# Side-chain chemistry at the interface of a minibinder and a DUF2383 domain

A surface that mixes exposed hydrocarbon with charged and amide side chains poses a double problem: a binder must cover the nonpolar groups while compensating any polar group that it deprives of water. The largely helical site considered here, on a DUF2383 domain-containing protein from Flavobacteriaceae, is such a surface.

Target sequence: MKSLEKILSKLNNLLIMNYEIEKVYLEAQDLAADDNLKAFFRERSFERNEFGRQLRAEIVKLEGKPKQLNVSSSDFDRIWMNFRDLIISNNETDLMEEIYSLKKFNIEKYNELLRQINLPLSTCKLLIKQQDSIYNHMNAMKREEEFVL

Starting minibinder, 94 residues: SVEDAEEMIRLKFGNGVRTIVSLHPKMTPEEVKKAVREKKEIAKSILEYKKEEIPELTEEIAKEIFEKYFKKFLKLLKKKLPKKYRKAIEEGAN

In silico complex, binder last:
């Protein structure tokens, strides 16, 4: 029981991070003028909402207490201002690079948790599944960029 | 259970392959070496932890599980990564 406190803390941090990313995508959807870009951000926000729901369920399964998602948005403000400027300037190349960097940072947070030696099997399966989905989208973005060039 | 411990090791090494293969274009050979060594040591630590929980997971069984999946891990990395990383993979495995 006490051995899971670190894991539960890290799961909650990941839950908060996914919520902040979802919010960034929702705000980006509202701000973007292009319908294809709006759809891109909407799909990404749906994915992050689902990740959050799965993480909450895992925390409850492990008898933890999921953090409230209406807490501090200081990381959201920093991330959003970068995205906002790039959307307004219609700088698609730098916007895609910013999205790629955010996904890479997010994957590293999954890796930090996956390095824990006492990780339950169900938690390991969930984290790998979500991380694989993020990897798949990163790979798809890179291929599309290459075709545009 | 022993089966659960084996599954955990399989998943961890599979995830290790995905991680290194996905990130290698931005990694130096030294970073690949360190990543291989890290995945090796994490798997060993998991098995030591599981031996304390699972009486049936003997030292011999844990060694067999580790060697089975670490061997597969190295084989897949050598197959999927460019040859310039081959030496780094082998040095990380030591």
């Amino acid at each position: 029981m006490k051995s899971l406190e670190k894991i539960l803390s890290k799961l909650n941090n990941l839950l908060i991070m996914n919520y902040e990313i979802e919010k960034v995508y929702l705000e980006a959807q509202d701000l973007a003028a292009d319908d294809n870009l709006k759809a891109f951000f909407r799909e990404r926000s749906f994915e992050r909402n689902e990740f959050g729901r799965q993480l909450r369920a895992e925390i409850v399964k492990l008898e933890g207490k999921p953090k409230q998602l209406n807490v501090s948005s200081s990381d959201f403000d920093r991330i959003w201002m970068n995205f906002r400027d790039l959307i307004i300037s219609n700088n698609e190349t730098d916007l895609m690079e910013e999205i790629y960097s955010l996904k890479k940072f997010n994957i590293e947070k999954y890796n930090e948790l996956l390095r824990q030696i006492n990780l339950p099997l169900s938690t390991c399966k969930l984290l790998i599944k979500q991380q694989d989905s993020i990897y798949n989208h990163m790979n798809a973005m890179k291929r599309e960029e290459e075709f545009v060039l | 259970s022993v089966e659960d411990a084996e599954e955990m090791i399989r998943l961890k090494f599979g995830n290790g392959v995905r991680t290194i293969v996905s990130l290698h274009p931005k990694m130096t050979p030294e970073e690949v070496k360190k990543a291989v060594r890290e995945k090796k040591e994490i798997a060993k630590s998991i098995l030591e932890y599981k031996k304390e929980e699972i009486p049936e997971l003997t030292e011999e069984i844990a060694k067999e599980i580790f060697e089975k999946y670490f061997k597969k891990f190295l084989k897949l990395l050598k197959k999927k990564l460019p040859k310039k990383y081959r030496k780094a993979i082998e040095e990380g495995a030591n």

All structures and binding outcomes were predictions, with no experimental measurements behind them.

In the starting model, binder helix 1 laid D4, E7, M8 and L11 against a patch formed by target L121, C124 and K125. Binder K12 hydrogen-bonded to the backbone of target L114, while binder N15, R18 and S22 followed the target helix from I128 to N136. Binder helix 2 met target R115, I117 and N118. Each candidate was made from the running best, initially this design, and compared with it.

## L11D+K26M

The first candidate, L11D+K26M, was predicted to hurt binding severely and was set aside. Binder L11 in helix 1 had rested against target K125, whereas K26, in a binder loop, had only grazed target Y100 and K104. The candidate could not be placed reliably, so its contacts were unknown. Burying a carboxylate in place of leucine was a plausible cost, although the edits were not separated.

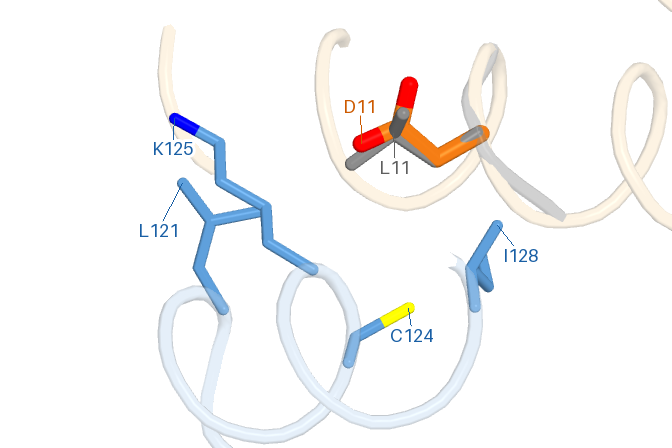
L11D laid onto the earlier design's pose, with the old side chain in gray, the new one in orange and target L121, C124, K125 and I128 in blue. Each close-up shows one of several predicted models, with close polar atoms joined by dashes; the text counts only contacts that most of the models share.

## K12H+R18D

For K12H+R18D, computed binding was greatly weakened, and the starting design stood. In helix 1, binder K12 had bonded to the target backbone, and binder R18 had formed a salt bridge with target D132, lain against Y135 and hydrogen-bonded to N136. No dependable pose emerged. Histidine may have lacked lysine's reach, aspartate may have repelled target D132, or both.

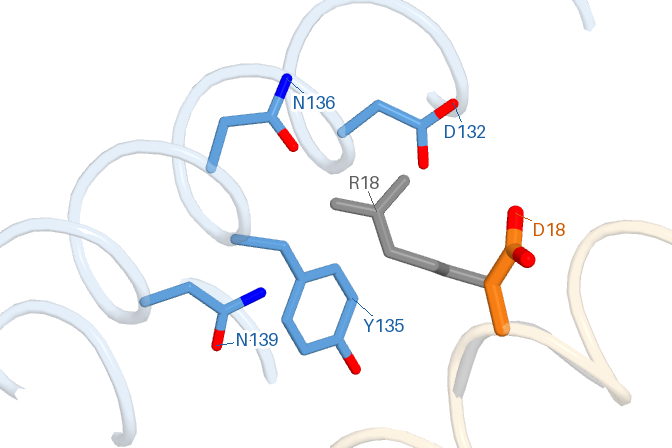
R18D superimposed on the earlier design's pose, beside target D132, Y135, N136 and N139.

## K26E

Candidate K26E was modelled as affinity-enhancing and became the running best. The binder's loop lysine had scarcely reached target Y100 and K104. Glutamate hydrogen-bonded to the tyrosine and settled against the target lysine in a salt bridge. Reversing the charge probably turned an unfavorable pairing of like charges into an attraction.

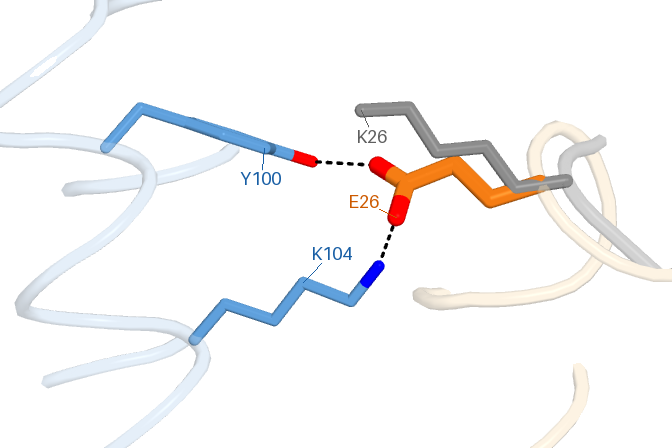
K26E with target Y100 and K104.

## T19E

With T19E in the binder, affinity was expected to hold roughly steady, and the edit was not kept. This helix 1 position exchanged a hydrogen bond to target Y135 for one to target N111, while resting against the tyrosine. Binder S22 gained a hydrogen bond to target N139, but binder R18 lost its salt bridge to target D132. Gains and losses apparently balanced.

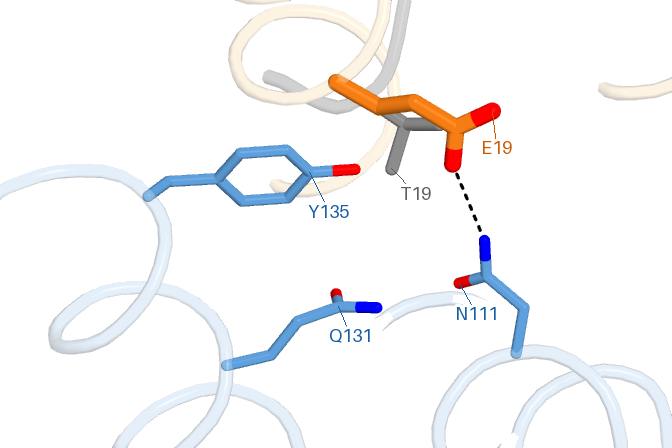
T19E with target N111, Q131 and Y135.

## E26W

Predicted affinity for E26W went down, so glutamate stayed in the binder loop. Tryptophan leaned on target Y100 but gave up the hydrogen bond to it, along with the salt bridge and packing at target K104. A larger nonpolar surface seemed a poor substitute for complementary charge here.

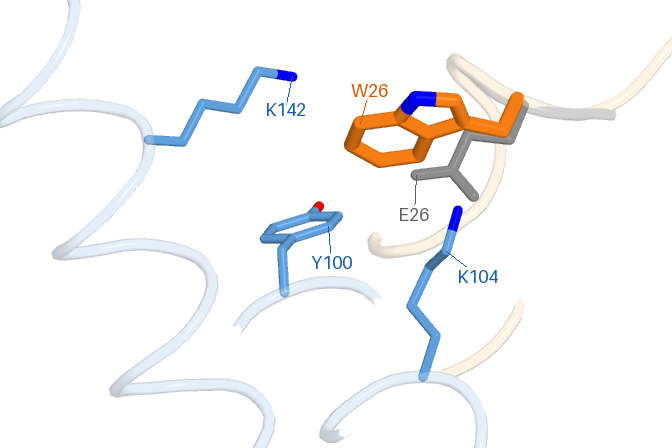
E26W with target Y100, K104 and K142.

## P25D+I42L

The pair P25D+I42L was predicted to help binding, and both edits joined K26E in the running best. The binder's loop proline had made no lasting target contact, whereas aspartate formed a salt bridge with target K142. In helix 2, leucine lay against target R115 as isoleucine had.

Elsewhere, binder S22 gained a backbone hydrogen bond to target K142 and binder L11 reached target C124, while binder E38 lost its salt bridge to target R115. The new charge pair offered a reasonable explanation, but neither edit was tested alone.

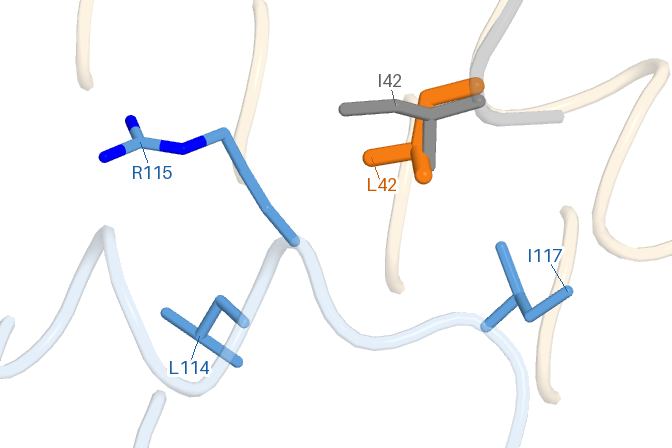
I42L with target L114, R115 and I117.

## N15Q+R18Q

For N15Q+R18Q, computed binding was essentially unchanged, and the running best stood. In helix 1, binder Q15 preserved asparagine's contacts with target I128 and Q131, adding a hydrogen bond to target N111 and packing against L114. Binder Q18 still met target Y135 and N136 but no longer engaged D132. The longer reach at one position may have offset the lost charge at the other.

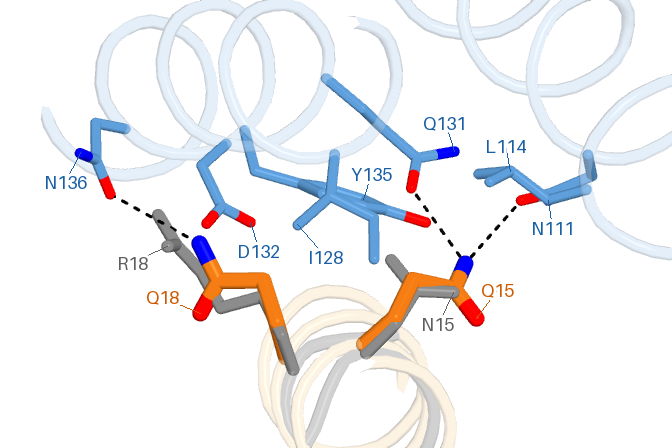
N15Q+R18Q with target N111, L114, I128, Q131, D132, Y135 and N136.

## M8I+E26Q

Candidate M8I+E26Q was modelled as affinity-lowering and was dropped. In helix 1, isoleucine retained methionine's contact with target L121 but not with C124. In the loop, glutamine hydrogen-bonded to target Y100 and K104 but lacked the salt bridges that glutamate by then made with target K104 and K142. Either reduced packing or neutralized charge could have been responsible.

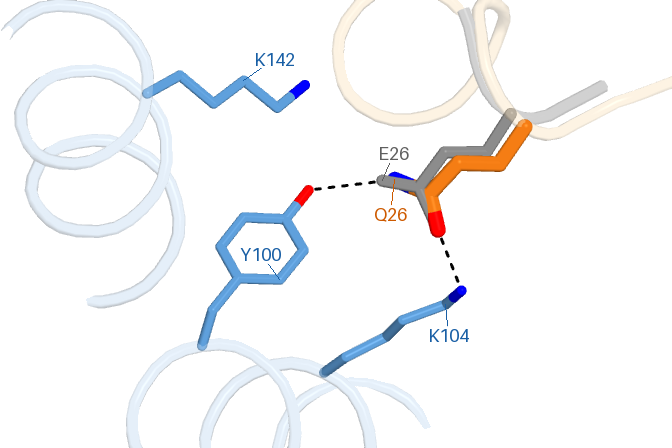
E26Q with target Y100, K104 and K142.

## K12R

A binder carrying K12R was expected to keep about the same affinity, and lysine was retained. From helix 1, arginine preserved the hydrogen bond to the backbone of target L114 and the contact with target C124. It also bonded to the backbone of target Q116 and touched L119. These additions brought no evident benefit, suggesting that either long, cationic donor sufficed.

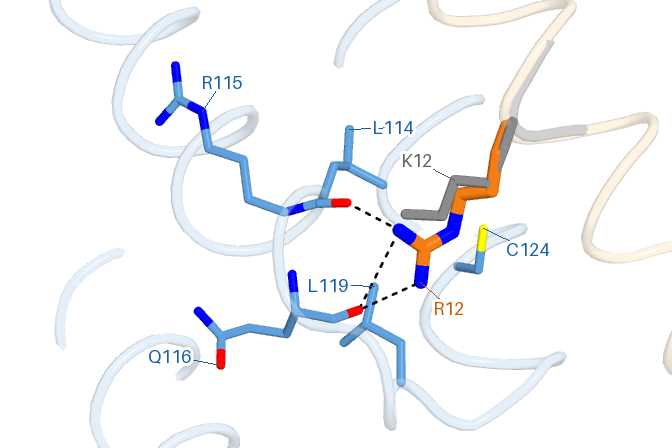
K12R with target L114, R115, Q116, L119 and C124.

## R18P

Predicted affinity fell with R18P, which was not carried forward. Arginine had engaged target D132, Y135 and N136, whereas proline merely brushed the aspartate and tyrosine. Binder T19 also lost its hydrogen bond to target Y135. Because proline lacks a backbone amide hydrogen, it may have disturbed helix 1 as well as removing contacts.

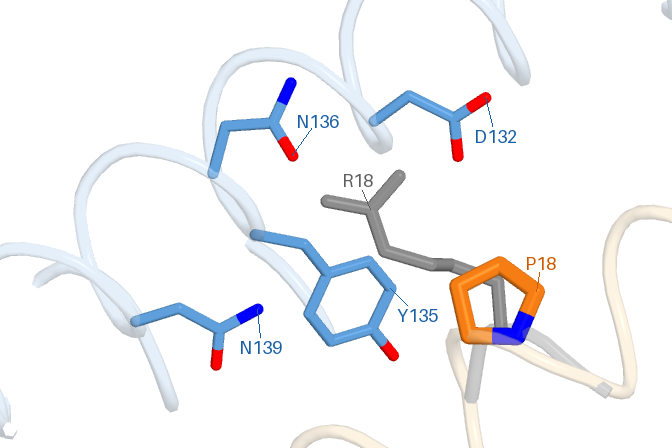
R18P with target D132, Y135, N136 and N139.

## L11F+K12V

The combination L11F+K12V was predicted to hurt binding greatly and was discarded. In helix 1, phenylalanine kept leucine's contacts with target C124 and K125 and extended them to L121 and I128. Valine lost lysine's hold on the target's L114 backbone and C124, only skimming I128. The missing hydrogen bond was a plausible cause, although crowding by the aromatic ring could not be excluded.

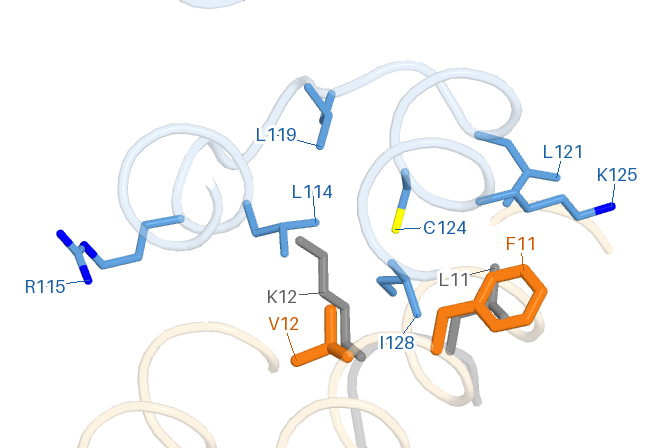
L11F+K12V with target L114, L121, C124, K125 and I128.

## I46V

For I46V, computed binding was about level with the running best, which stayed in place. Valine in helix 2 rested on target I117 as isoleucine had, although binder K12 lost contact with target C124. This position appeared to tolerate a slightly smaller aliphatic group.

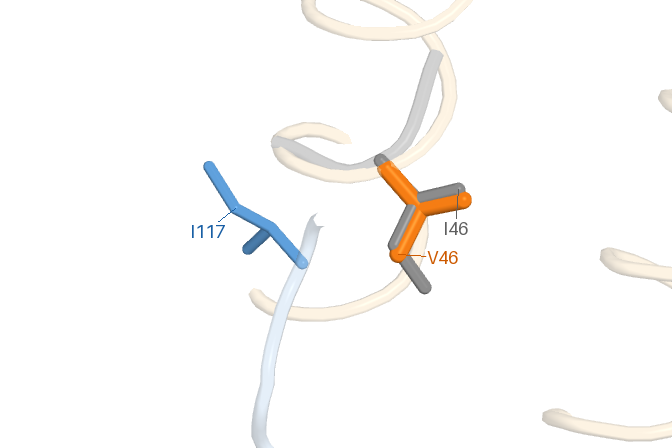
I46V with target I117.

## K63D

Candidate K63D was modelled as affinity-preserving and was not adopted. Neither lysine nor aspartate at this helix 3 position made sustained contact with the target, so the charge reversal was probably too remote to matter.

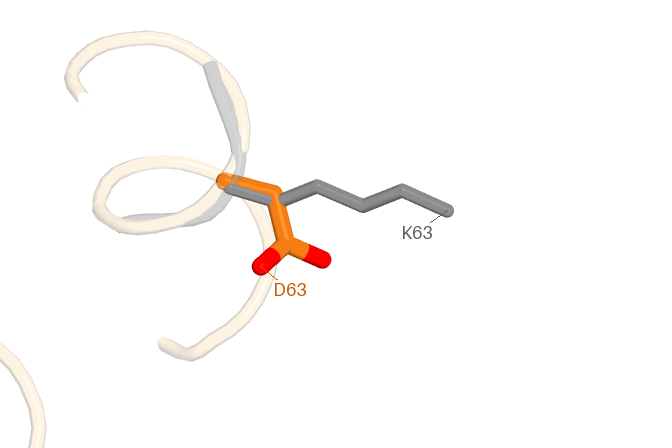
K63D, with no target residue near enough to be drawn.

## D25S+K39T

With D25S+K39T, affinity was expected to hold approximately steady, and neither edit was kept. Serine in the binder loop gave up the salt bridge and hardly reached target K142, while position 39 in helix 2 had no stable target contact before or after. Binder L11 gained contact with target I128, and binder K12 lost it with target C124. The salt bridge from binder D25 thus seemed dispensable here, cautioning against crediting it alone for the earlier predicted gain.

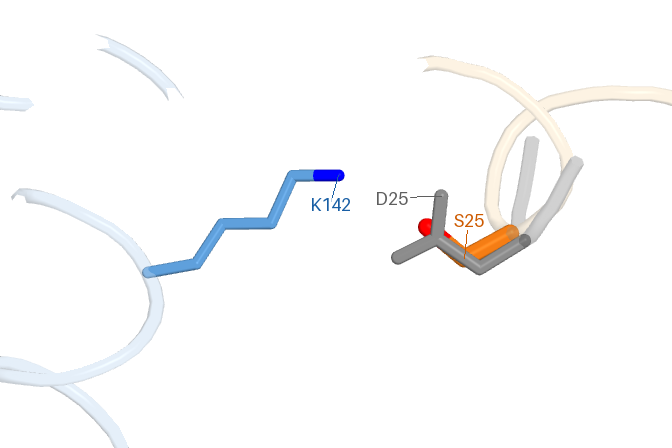
D25S with target K142.

## L11D+K12I

Predicted affinity for L11D+K12I dropped sharply, leaving the running best unchanged. The original helix 1 residues had covered target C124 and K125 and bonded to the backbone of target L114, but the candidate yielded no trustworthy pose. Aspartate put charge at a packing position and isoleucine removed a hydrogen-bond donor, so either could have contributed.

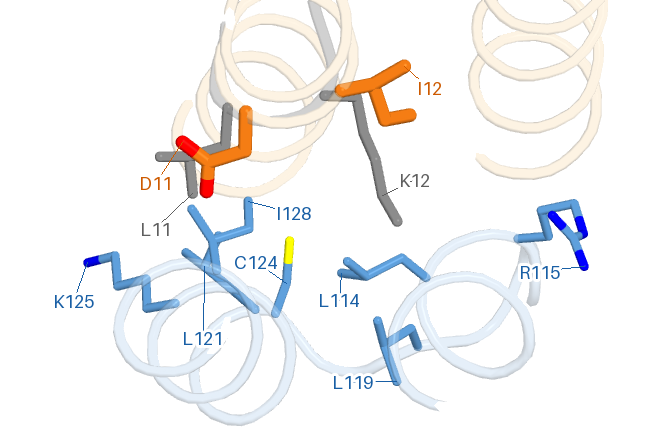
L11D+K12I overlaid on the earlier design's pose, near target L114, L121, C124, K125 and I128.

## I46W

The edit I46W was predicted to hurt binding and was rejected. Tryptophan in helix 2 maintained the packing against target I117 and added a hydrogen bond to its backbone, while binder K12 lost contact with target C124. That loss had also accompanied I46V without penalty, so the contacts did not explain the result. The ring may simply have been too bulky.

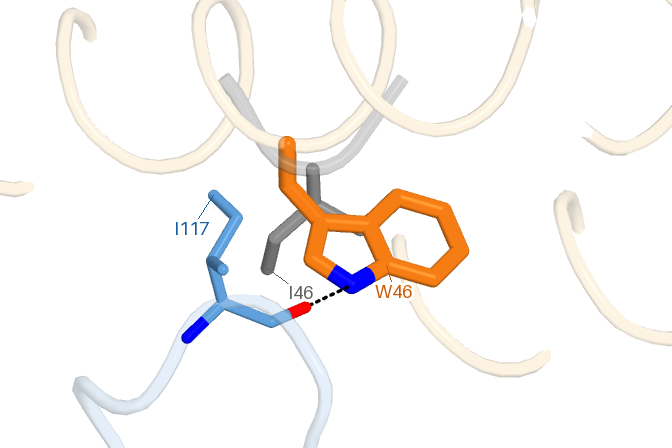
I46W with target I117.

## M8V+R18L

For M8V+R18L, computed binding was little changed, and these helix 1 edits were not retained. Valine kept contact with target L121 but lost C124. Leucine lay against target D132 and Y135 without arginine's polar bonds, while binder N15 and S22 gained hydrogen bonds to target D132 and N139, respectively, perhaps in compensation. Tolerance of valine at binder position 8 hinted that E26Q had been the costlier part of M8I+E26Q.

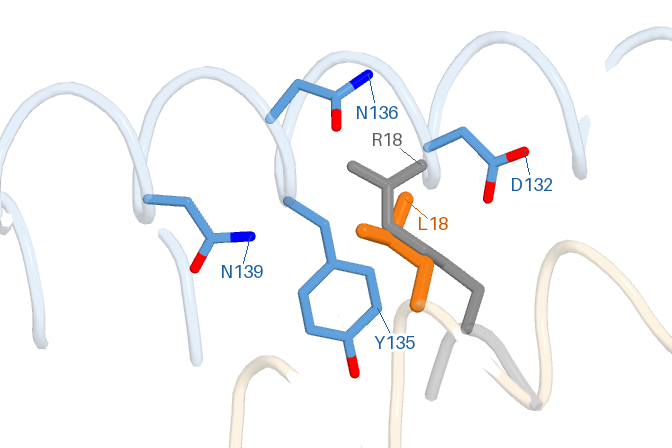
R18L with target D132, Y135, N136 and N139.

## S45E

Candidate S45E was modelled as affinity-preserving and did not replace the running best. Serine and glutamate at this helix 2 position both made only glancing contact with target I117, and the added carboxylate apparently found no partner.

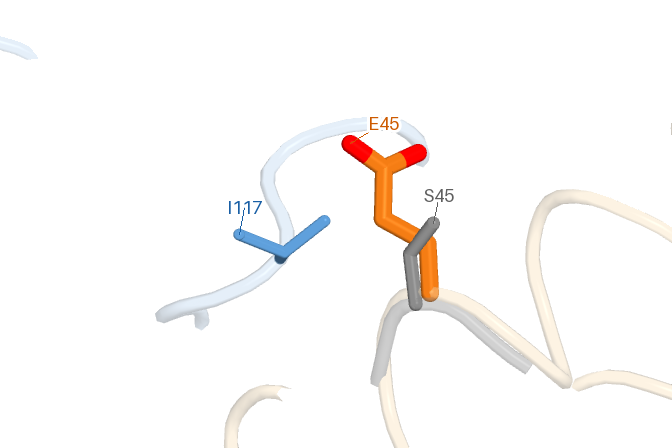
S45E with target I117.

## P25D+K26E+I42L and the preferences of the site

The best design overall carried P25D+K26E+I42L. Its predicted binding was far better than that of the starting design, and its interface was modelled with confidence.

Final sequence: SVEDAEEMIRLKFGNGVRTIVSLHDEMTPEEVKKAVREKKELAKSILEYKKEEIPELTEEIAKEIFEKYFKKFLKLLKKKLPKKYRKAIEEGAN

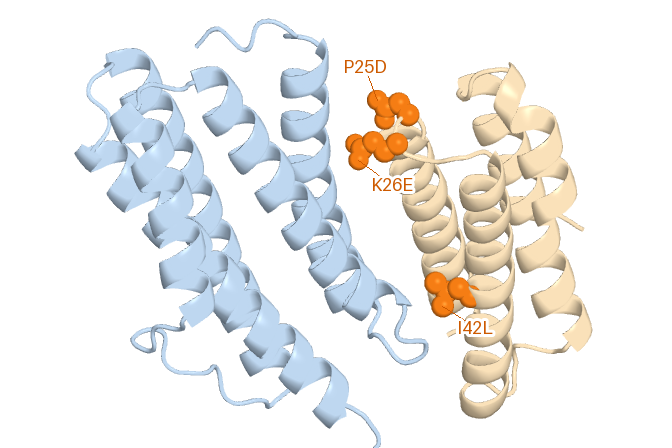
The whole final complex, with the target in pale blue, the binder in pale orange and the side chains changed by P25D+K26E+I42L as orange spheres.

The predictions favored an interface carried by binder helix 1, with leucine at position 11 against target C124 and K125 and a long donor, lysine or arginine, at position 12 reaching the backbone of target L114. Every large predicted loss involved these positions, although always through paired edits. Binder position 15 accommodated either amide side chain near target Q131. Position 18 accepted arginine or, alongside other edits, glutamine or leucine, all of which lay against target Y135.

In the binder loop, the clearest preference was for glutamate at position 26, facing target Y100, K104 and K142, with weaker evidence for an acid at position 25. On binder helix 2, the models were suited by aliphatic side chains: leucine at position 42 against target R115, and isoleucine or valine at position 46 against target I117.

The predictions argued against proline at binder position 18, lysine or tryptophan at 26 and tryptophan at 46. Less directly, they disfavored aspartate at 11 or 18 and short or nonpolar residues at 12. Additional contacts alone did not reliably raise predicted affinity, which seemed to depend more on matching charge, reach and size to each part of the site.